Scientist: The target is the HTH-type transcriptional regulator SarZ from a Marinimicrobia bacterium: MNIPELLTDLTTHYNALIRYYASRLSLTAPQAFHLLAVSTDGISMSGLAHKLGLDNSTLTRNIQKLDKLGLVLRKRDDYDKRVFRVHLTKKGRVIVEQFENLLLDLNHSMLKHIDLDDQENIPEMLEKLVWAMDCIREK

The starting design is a 92-residue minibinder: MREIFEELAREAHRAMNDRGFPNFVIKDFSRFVREFAESGRIDDPEAFMRAIREFFDAKLERVGDGNREVQREEFEAAYRKVEARYEELRRQ

Predicted complex (target, then binder):
């Protein structure tokens, strides 16, 4: 069984494509991944660090750079004022939308190379792998 | 009623994000919320709560058997947060 080797190849190819698309929006691939992780109704700094697999100091530096670009901001949590949450700005939401549209184009391009039967199965299998890896990382 | 719908949707997103749910689940939920709103049923928060339960159950079915019980607990915890918010809003 070669799942880790396939995932390494998959990740290498996907990161190359992401780097290409992110550069068209003047973003690095890590910046694009940070923004995608924030795209839902904000996230705590600790939750974002966990989601991205980063220590707090690294995340803080990365968020400061995105803040300087006007793409994110930190706000106190509405329910626990001791917690800071990262939110997309209006500019950040526009950039994420543009990036997500490029990802839809990528999806279309990939499907052209994949048989219809496989197109139905691949999302389910990918979801199972994501859940398995999420389970390994949690607790 | 529109305000209750929006608050329940917001609470569900928060509950899933705070528990570290995968992004694809959260994005699928956003689509589900949009489709529910377009159906014209935002004045029925009980129907929305049932639809959220159904959405979570459908996602759980796609979880591999070995992880399902752990993930069931996570989905239940998220759902209870939304239920608590709904009960709070009903009293206002």
């Amino acid at each position: 069984m070669n799942i880790p080797e396939l995932l390494t190849d998959l990740t290498t190819h996907y990161n190359a494509l992401i780097r290409y698309y992110a550069s068209r929006l003047s973003l690095t691939a890590p910046q694009a991944f940070h923004l995608l992780a924030v795209s839902t109704d904000g996230i705590s700094m600790s939750g974002l660090a966990h989601k991205l697999g980063l220590d707090n100091s690294t995340l803080t530096r990365n968020i400061q750079k995105l803040d300087k670009l006007g793409l994110v901001l930190r706000k106190r949590d509405d329910y626990d004022k001791r917690v800071f949450r990262v939110h997309l700005t209006k500019k950040g939401r526009v950039i994420v939308e543009q990036f997500e549209n490029l990802l839809l184009d990528l999806n279309h391009s990939m499907l052209k190379h994949i048989d219809l039967d496989d197109q139905e199965n691949i999302p389910e299998m990918l979801e199972k792998l994501v859940w398995a890896m999420d389970c390994i990382r949690e607790k | 009623m529109r305000e209750i719908f929006e608050e329940l949707a917001r609470e569900a997103h928060r509950a899933m994000n705070d528990r570290g749910f995968p992004n694809f689940v959260i994005k699928d939920f956003s689509r589900f919320v949009r489709e529910f709103a377009e159906s014209g049923r935002i004045d029925d928060p009980e129907a929305f709560m049932r639809a959220i339960r159904e959405f979570f159950d459908a996602k759980l079915e796609r979880v591999g058997d070995g992880n399902r019980e752990v993930q069931r607990e996570e989905f239940e915890a998220a759902y209870r947060k939304v239920e608590a918010r709904y009960e709070e809003l009903r009293r206002q």

How does it sit on the target?

Colleague: Every structure and effect I describe is computed, with nothing measured. The binder's first helix lies by target D41, D77, Y79 and R85, making mostly polar contacts. Binder P22, F24, V25, V63, Q71 and F75 gather around W131 on a target helix. Binder K27 and R62 form salt bridges with target E100 and E127, respectively.

Scientist: In helix 4, binder F75 rests against target W131. Is F75M predicted to be deleterious to binding?

Colleague: No, it is predicted to be neutral, so the starting design remains the current lead. Methionine also lies against W131, suggesting that a flexible hydrophobic chain can stand in for the ring.

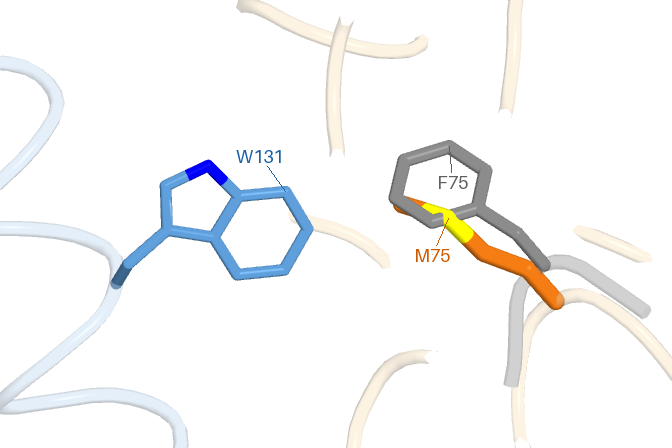
Binder F75M beside target W131, with the old side chain gray, the new one orange and target residues blue. Dashes in these pictures mark polar contacts in a single prediction; some don't hold up in repeat predictions, and the text doesn't count them.

Scientist: Binder N23, in helix 2, hydrogen-bonds to target K51. R62, in helix 3, touches target E124 and pairs with E127. Does combining N23P and R62K leave predicted affinity intact?

Colleague: No, predicted affinity drops, and neither swap is kept. Proline only grazes K51 and lysine only grazes E124, so the hydrogen bond and salt bridge are both gone. Either loss could be responsible.

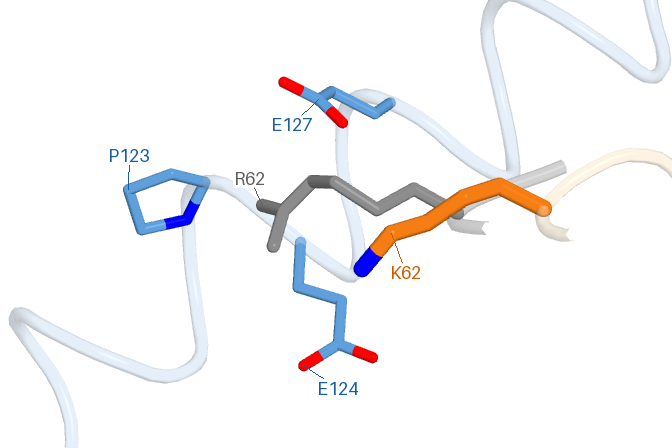
Binder R62K with target P123, E124 and E127.

Scientist: What happens to binding if we go with N23Y alone, replacing that partner of target K51?

Colleague: It is predicted to improve, and this mutant becomes the current lead. Tyrosine lies against target L36 and hydrogen-bonds to E100, while binder K59 gains a salt bridge to target E127. The ring and hydroxyl probably suit a spot offering both a hydrophobic side chain and a carboxylate.

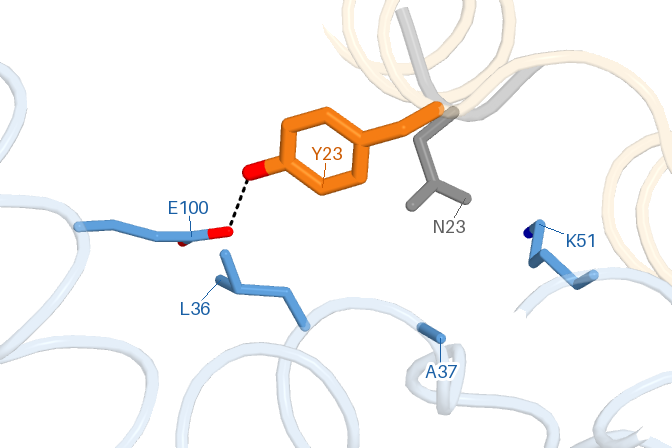
Binder N23Y with target L36, A37, K51 and E100.

Scientist: In helix 4, binder Q71 touches target W131, while E73 has no lasting target contact. Are Q71A and E73R together likely to hurt the interaction?

Colleague: No, they are predicted to help, and both join the current lead. Alanine still meets W131, and R73 finds no steady partner. Binder V70 now touches target C135 and binder R62 gains a backbone hydrogen bond with target K128, though the K59 bridge goes. A smaller residue at 71 may let the helix settle better, but neither swap can be credited separately.

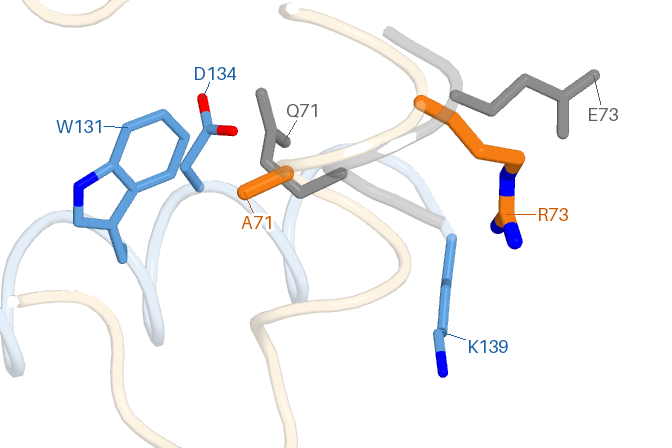
Binder Q71A and E73R with target W131, D134 and K139.

Scientist: Binder F24, in helix 2, lies against target E127 and V130. Would you classify F24I as enhancing, neutral or detrimental?

Colleague: Detrimental to predicted affinity. Isoleucine reaches E127 but loses V130. The binder's K59 bridge returns, while its R62 bond to target K128 disappears. A shorter, branched chain probably cannot cover the same surface.

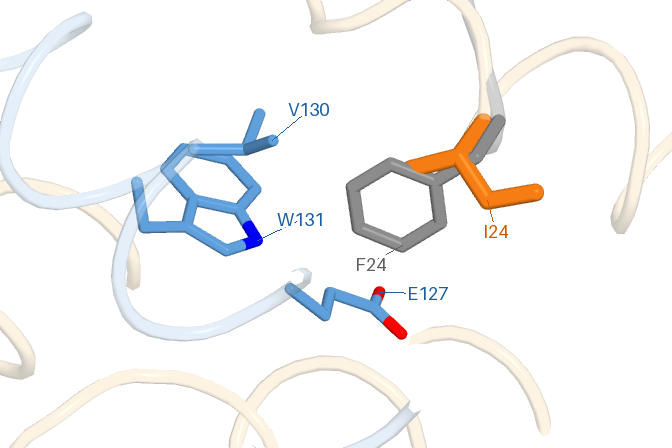
Binder F24I with target E127, V130 and W131.

Scientist: Predict the outcome on complex formation of F24M, replacing the same ring on target E127 and V130.

Colleague: Complex formation is predicted to be disfavoured. Methionine keeps both contacts and adds target W131, and the K59 bridge again returns. However, binder R10 loses a salt bridge to target D41, and R62 its bond to target K128. Reaching the same neighbours apparently does not replace phenylalanine's shape.

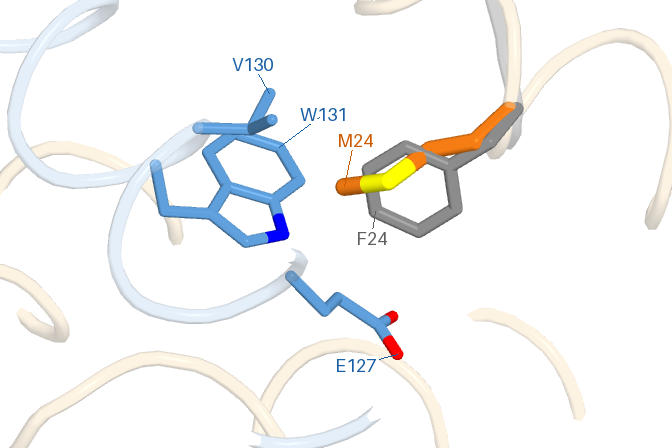
Binder F24M with target E127, V130 and W131.

Scientist: Is F24H, which puts a different ring by target E127 and V130, deleterious?

Colleague: Yes, it is predicted to be deleterious. Histidine touches both residues, yet the bond between binder R62 and target K128 is lost again. Its smaller, more polar ring may fit this patch less well.

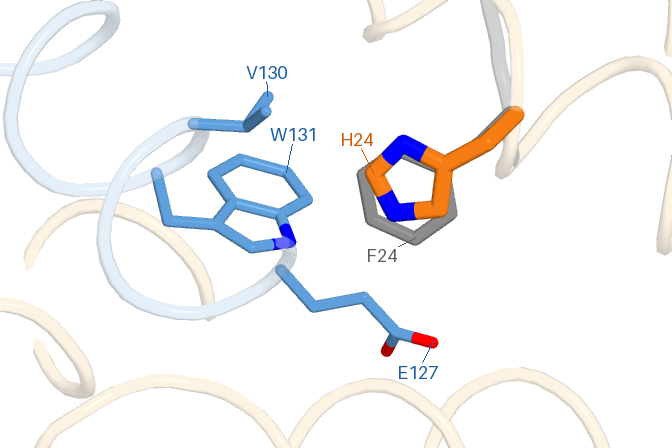
Binder F24H with target E127, V130 and W131.

Scientist: Binder R62 lies along target E124 and E127, bridging to E127 and making that backbone bond with K128. Does R62H leave affinity intact?

Colleague: No, modelled affinity drops. Histidine makes only a hydrogen bond to E127. Being shorter and mostly uncharged, it probably cannot match arginine along this acidic stretch.

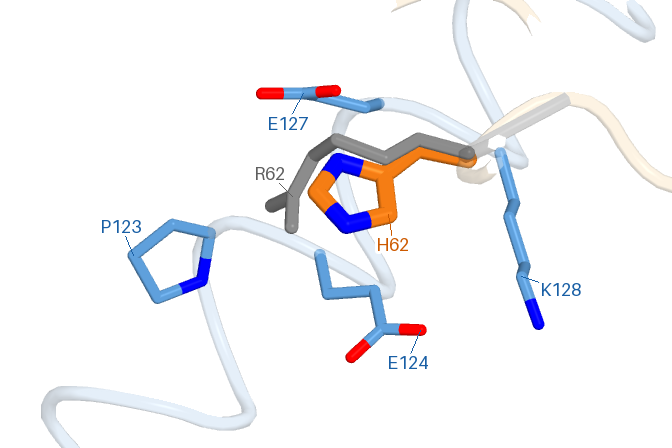
Binder R62H with target P123, E124, E127 and K128.

Scientist: Back at binder F24, against target E127 and V130, what happens if we go with F24T?

Colleague: Predicted binding gets much weaker, so phenylalanine stays. Threonine makes no lasting target contact, and binder R62 loses its bond with target K128. This small polar residue likely leaves the patch uncovered, and its branching is also unfavourable in a helix.

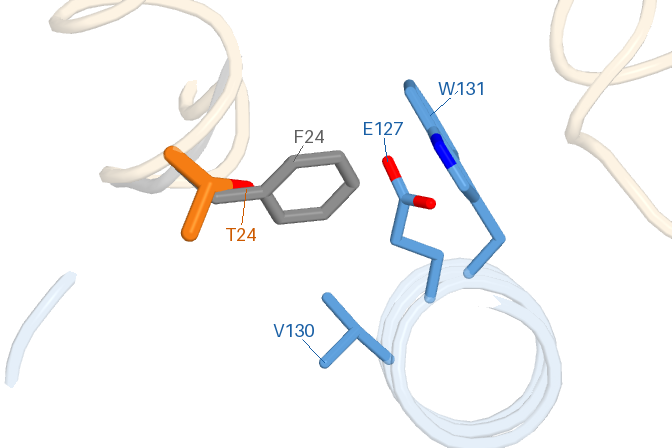
Binder F24T with target E127, V130 and W131.

Scientist: Binder I26, in helix 2, just brushes target K51, and binder F75 sits against target W131. Are I26L and F75R together likely to hurt?

Colleague: Yes, they are predicted to hurt badly. Leucine grazes target S39 and K51, and arginine still meets W131. Binder N17 trades target S39 for the backbone of A37 and V38, and binder F21 gains a backbone bond with K51. Binder R10 loses its bridge to target D41, and binder R14 its packing against target Y79. A charge in the hydrophobic cluster may shift the whole interface, though I26L could contribute.

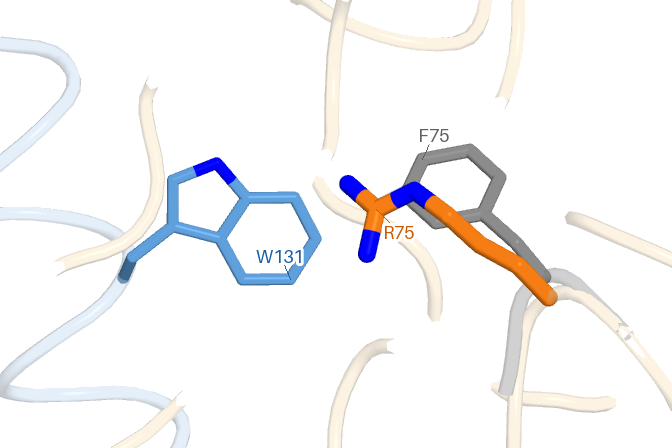
Binder F75R with target W131.

Scientist: Classify R62K alone, replacing the arginine that engages target E124, E127 and K128: enhancing, neutral or detrimental?

Colleague: Detrimental, by prediction. Lysine makes only glancing contact with E127 and K128. Positive charge alone seems insufficient, and arginine's reach and broad guanidinium group probably matter.

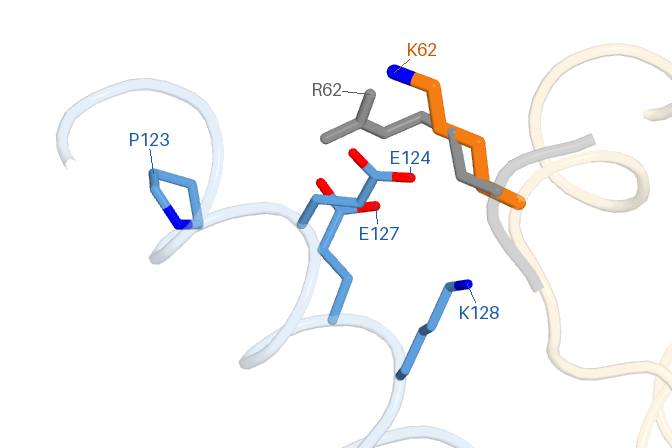
Binder R62K with target P123, E124, E127 and K128.

Scientist: Binder E11, in helix 1, now only skims target Y79, while F75 contacts target W131. What do you predict for E11W with F75W?

Colleague: Complex formation is predicted to be disfavoured, so the current lead stands. The tryptophans lie against Y79 and W131, respectively, but binder R62 loses its bond with target K128. Extra bulk at 75 may crowd the cluster, although this mutant cannot separate the swaps.

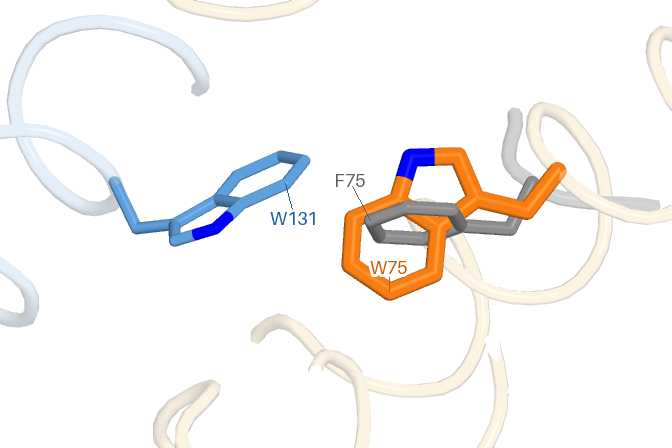
Binder F75W with target W131.

Scientist: The binder's own R85, in helix 4, scarcely reaches target Y79. Is R85M deleterious?

Colleague: No, it is predicted to be neutral, and it is not kept. Methionine touches Y79 just as lightly, which suggests a peripheral position. Binder R10 loses its bridge to target D41 at no evident cost.

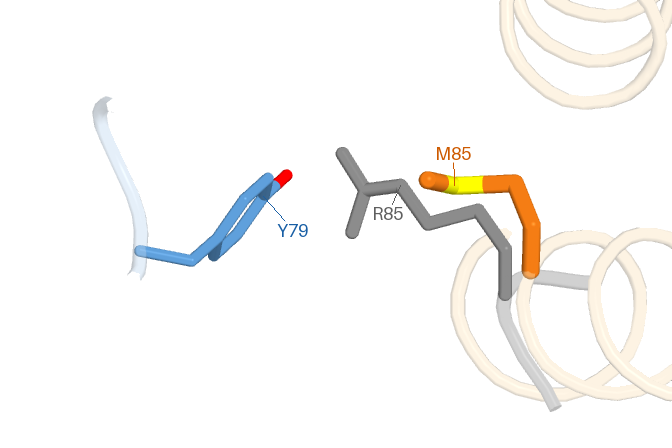
Binder R85M with target Y79.

Scientist: Binder R10, in helix 1, both rests against target D41 and forms that bridge. Does R10K leave affinity intact?

Colleague: Yes, predicted affinity is about the same, and the current lead keeps arginine. Lysine touches D41 without the salt bridge, again suggesting that this pairing contributes little.

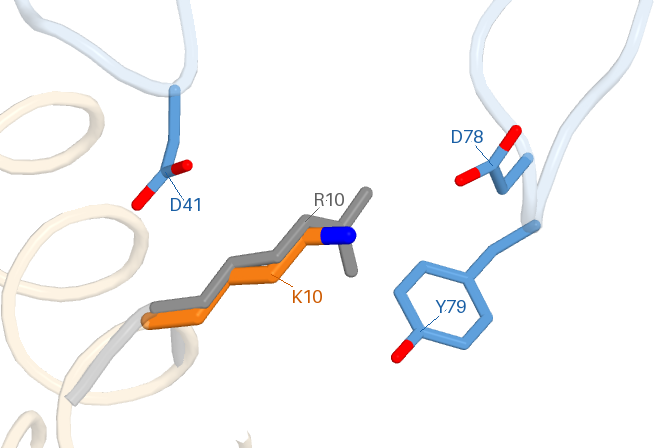
Binder R10K with target D41, D78 and Y79.

Scientist: Binder N67, in helix 4, sits against target C135. What happens to binding with N67S?

Colleague: It is predicted to improve, making this mutant the current lead. Serine contacts target W131 instead of C135. The smaller side chain may fit more comfortably beside the tryptophan.

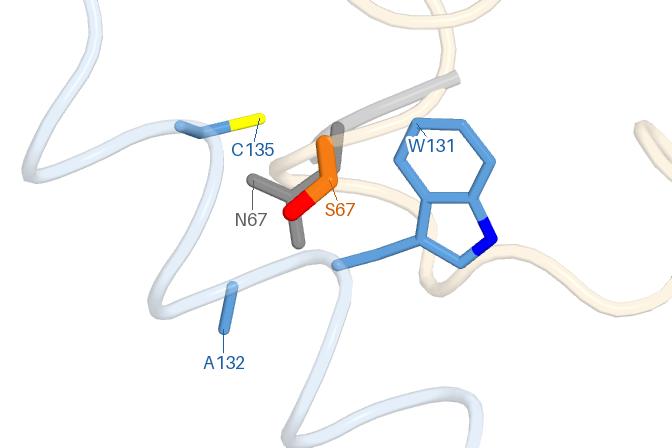
Binder N67S with target W131, A132 and C135.

Scientist: In this lead, binder E11 has no persistent target contact. Is E11I likely to hurt the interaction?

Colleague: No, the interaction is expected to stay about the same, and the swap is not carried forward. Isoleucine lies against target Y79, and binder E7 gains a hydrogen bond to it. The contacts do not explain why this brings no benefit.

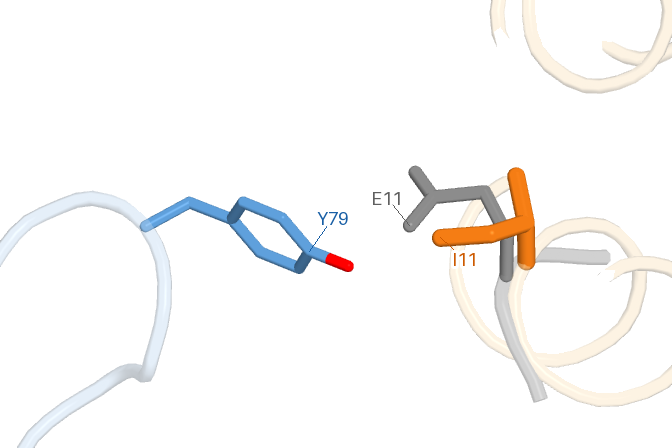
Binder E11I with target Y79.

Scientist: Binder H13, in helix 1, lightly touches target D41. Is H13N enhancing, neutral or detrimental?

Colleague: Neutral in the predictions, so histidine stays. Asparagine hydrogen-bonds to target S39 and D41, and binder F24 picks up target W131, but binder N17 loses its bond to the backbone of target G42. The gains and loss may offset each other.

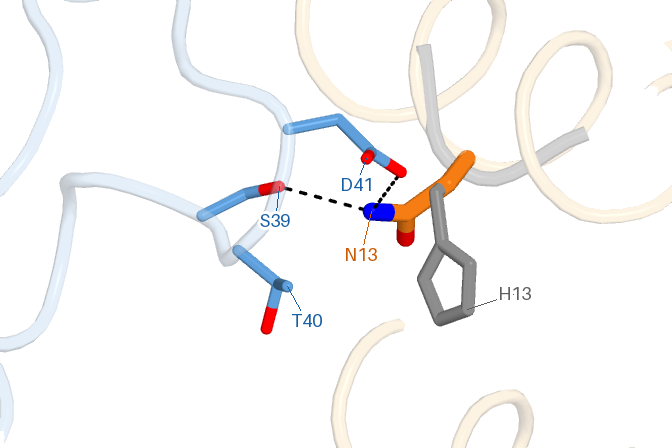
Binder H13N with target S39, T40 and D41.

Scientist: Which design comes out best overall?

Colleague: The mutant carrying N23Y, N67S, Q71A and E73R. It is predicted to bind far better than the starting design, with a confidently modelled interface.

Its sequence is: MREIFEELAREAHRAMNDRGFPYFVIKDFSRFVREFAESGRIDDPEAFMRAIREFFDAKLERVGDGSREVARREFEAAYRKVEARYEELRRQ

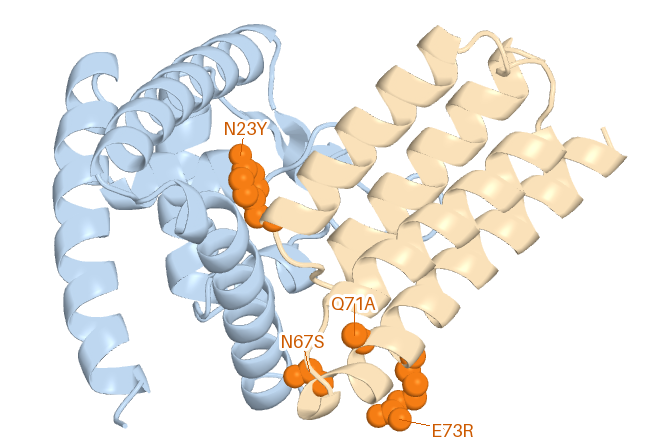
The final complex, with the target pale blue, the binder pale orange and the side chains that differ from the start as orange spheres.

Scientist: What does this target want from a binder?

Colleague: The predictions favour a largely hydrophobic cradle around target W131, built from binder P22, V25, V63 and F75, with methionine tolerated at 75 in the starting design. Small residues seem to suit its edge: serine at 67 and probably alanine at 71, whose benefit appears only alongside E73R.

They also favour tyrosine at binder position 23 to span target L36 and E100, phenylalanine at 24 to cover target E127 and V130, and arginine at 62 to engage target E124, E127 and K128. Salt bridges from binder R14, D18 and K27 to target D77, R85 and E100 are present in both the starting and final designs, though no swap tests them. Binder positions 10, 11, 13 and 85 look more forgiving, and added contacts at 11 or 13 bring no predicted gain.

The predictions argue against isoleucine, methionine, histidine and especially threonine at 24, and against lysine or histidine at 62. Proline at 23 and arginine or tryptophan at 75 also look best avoided, though that evidence comes only from paired swaps.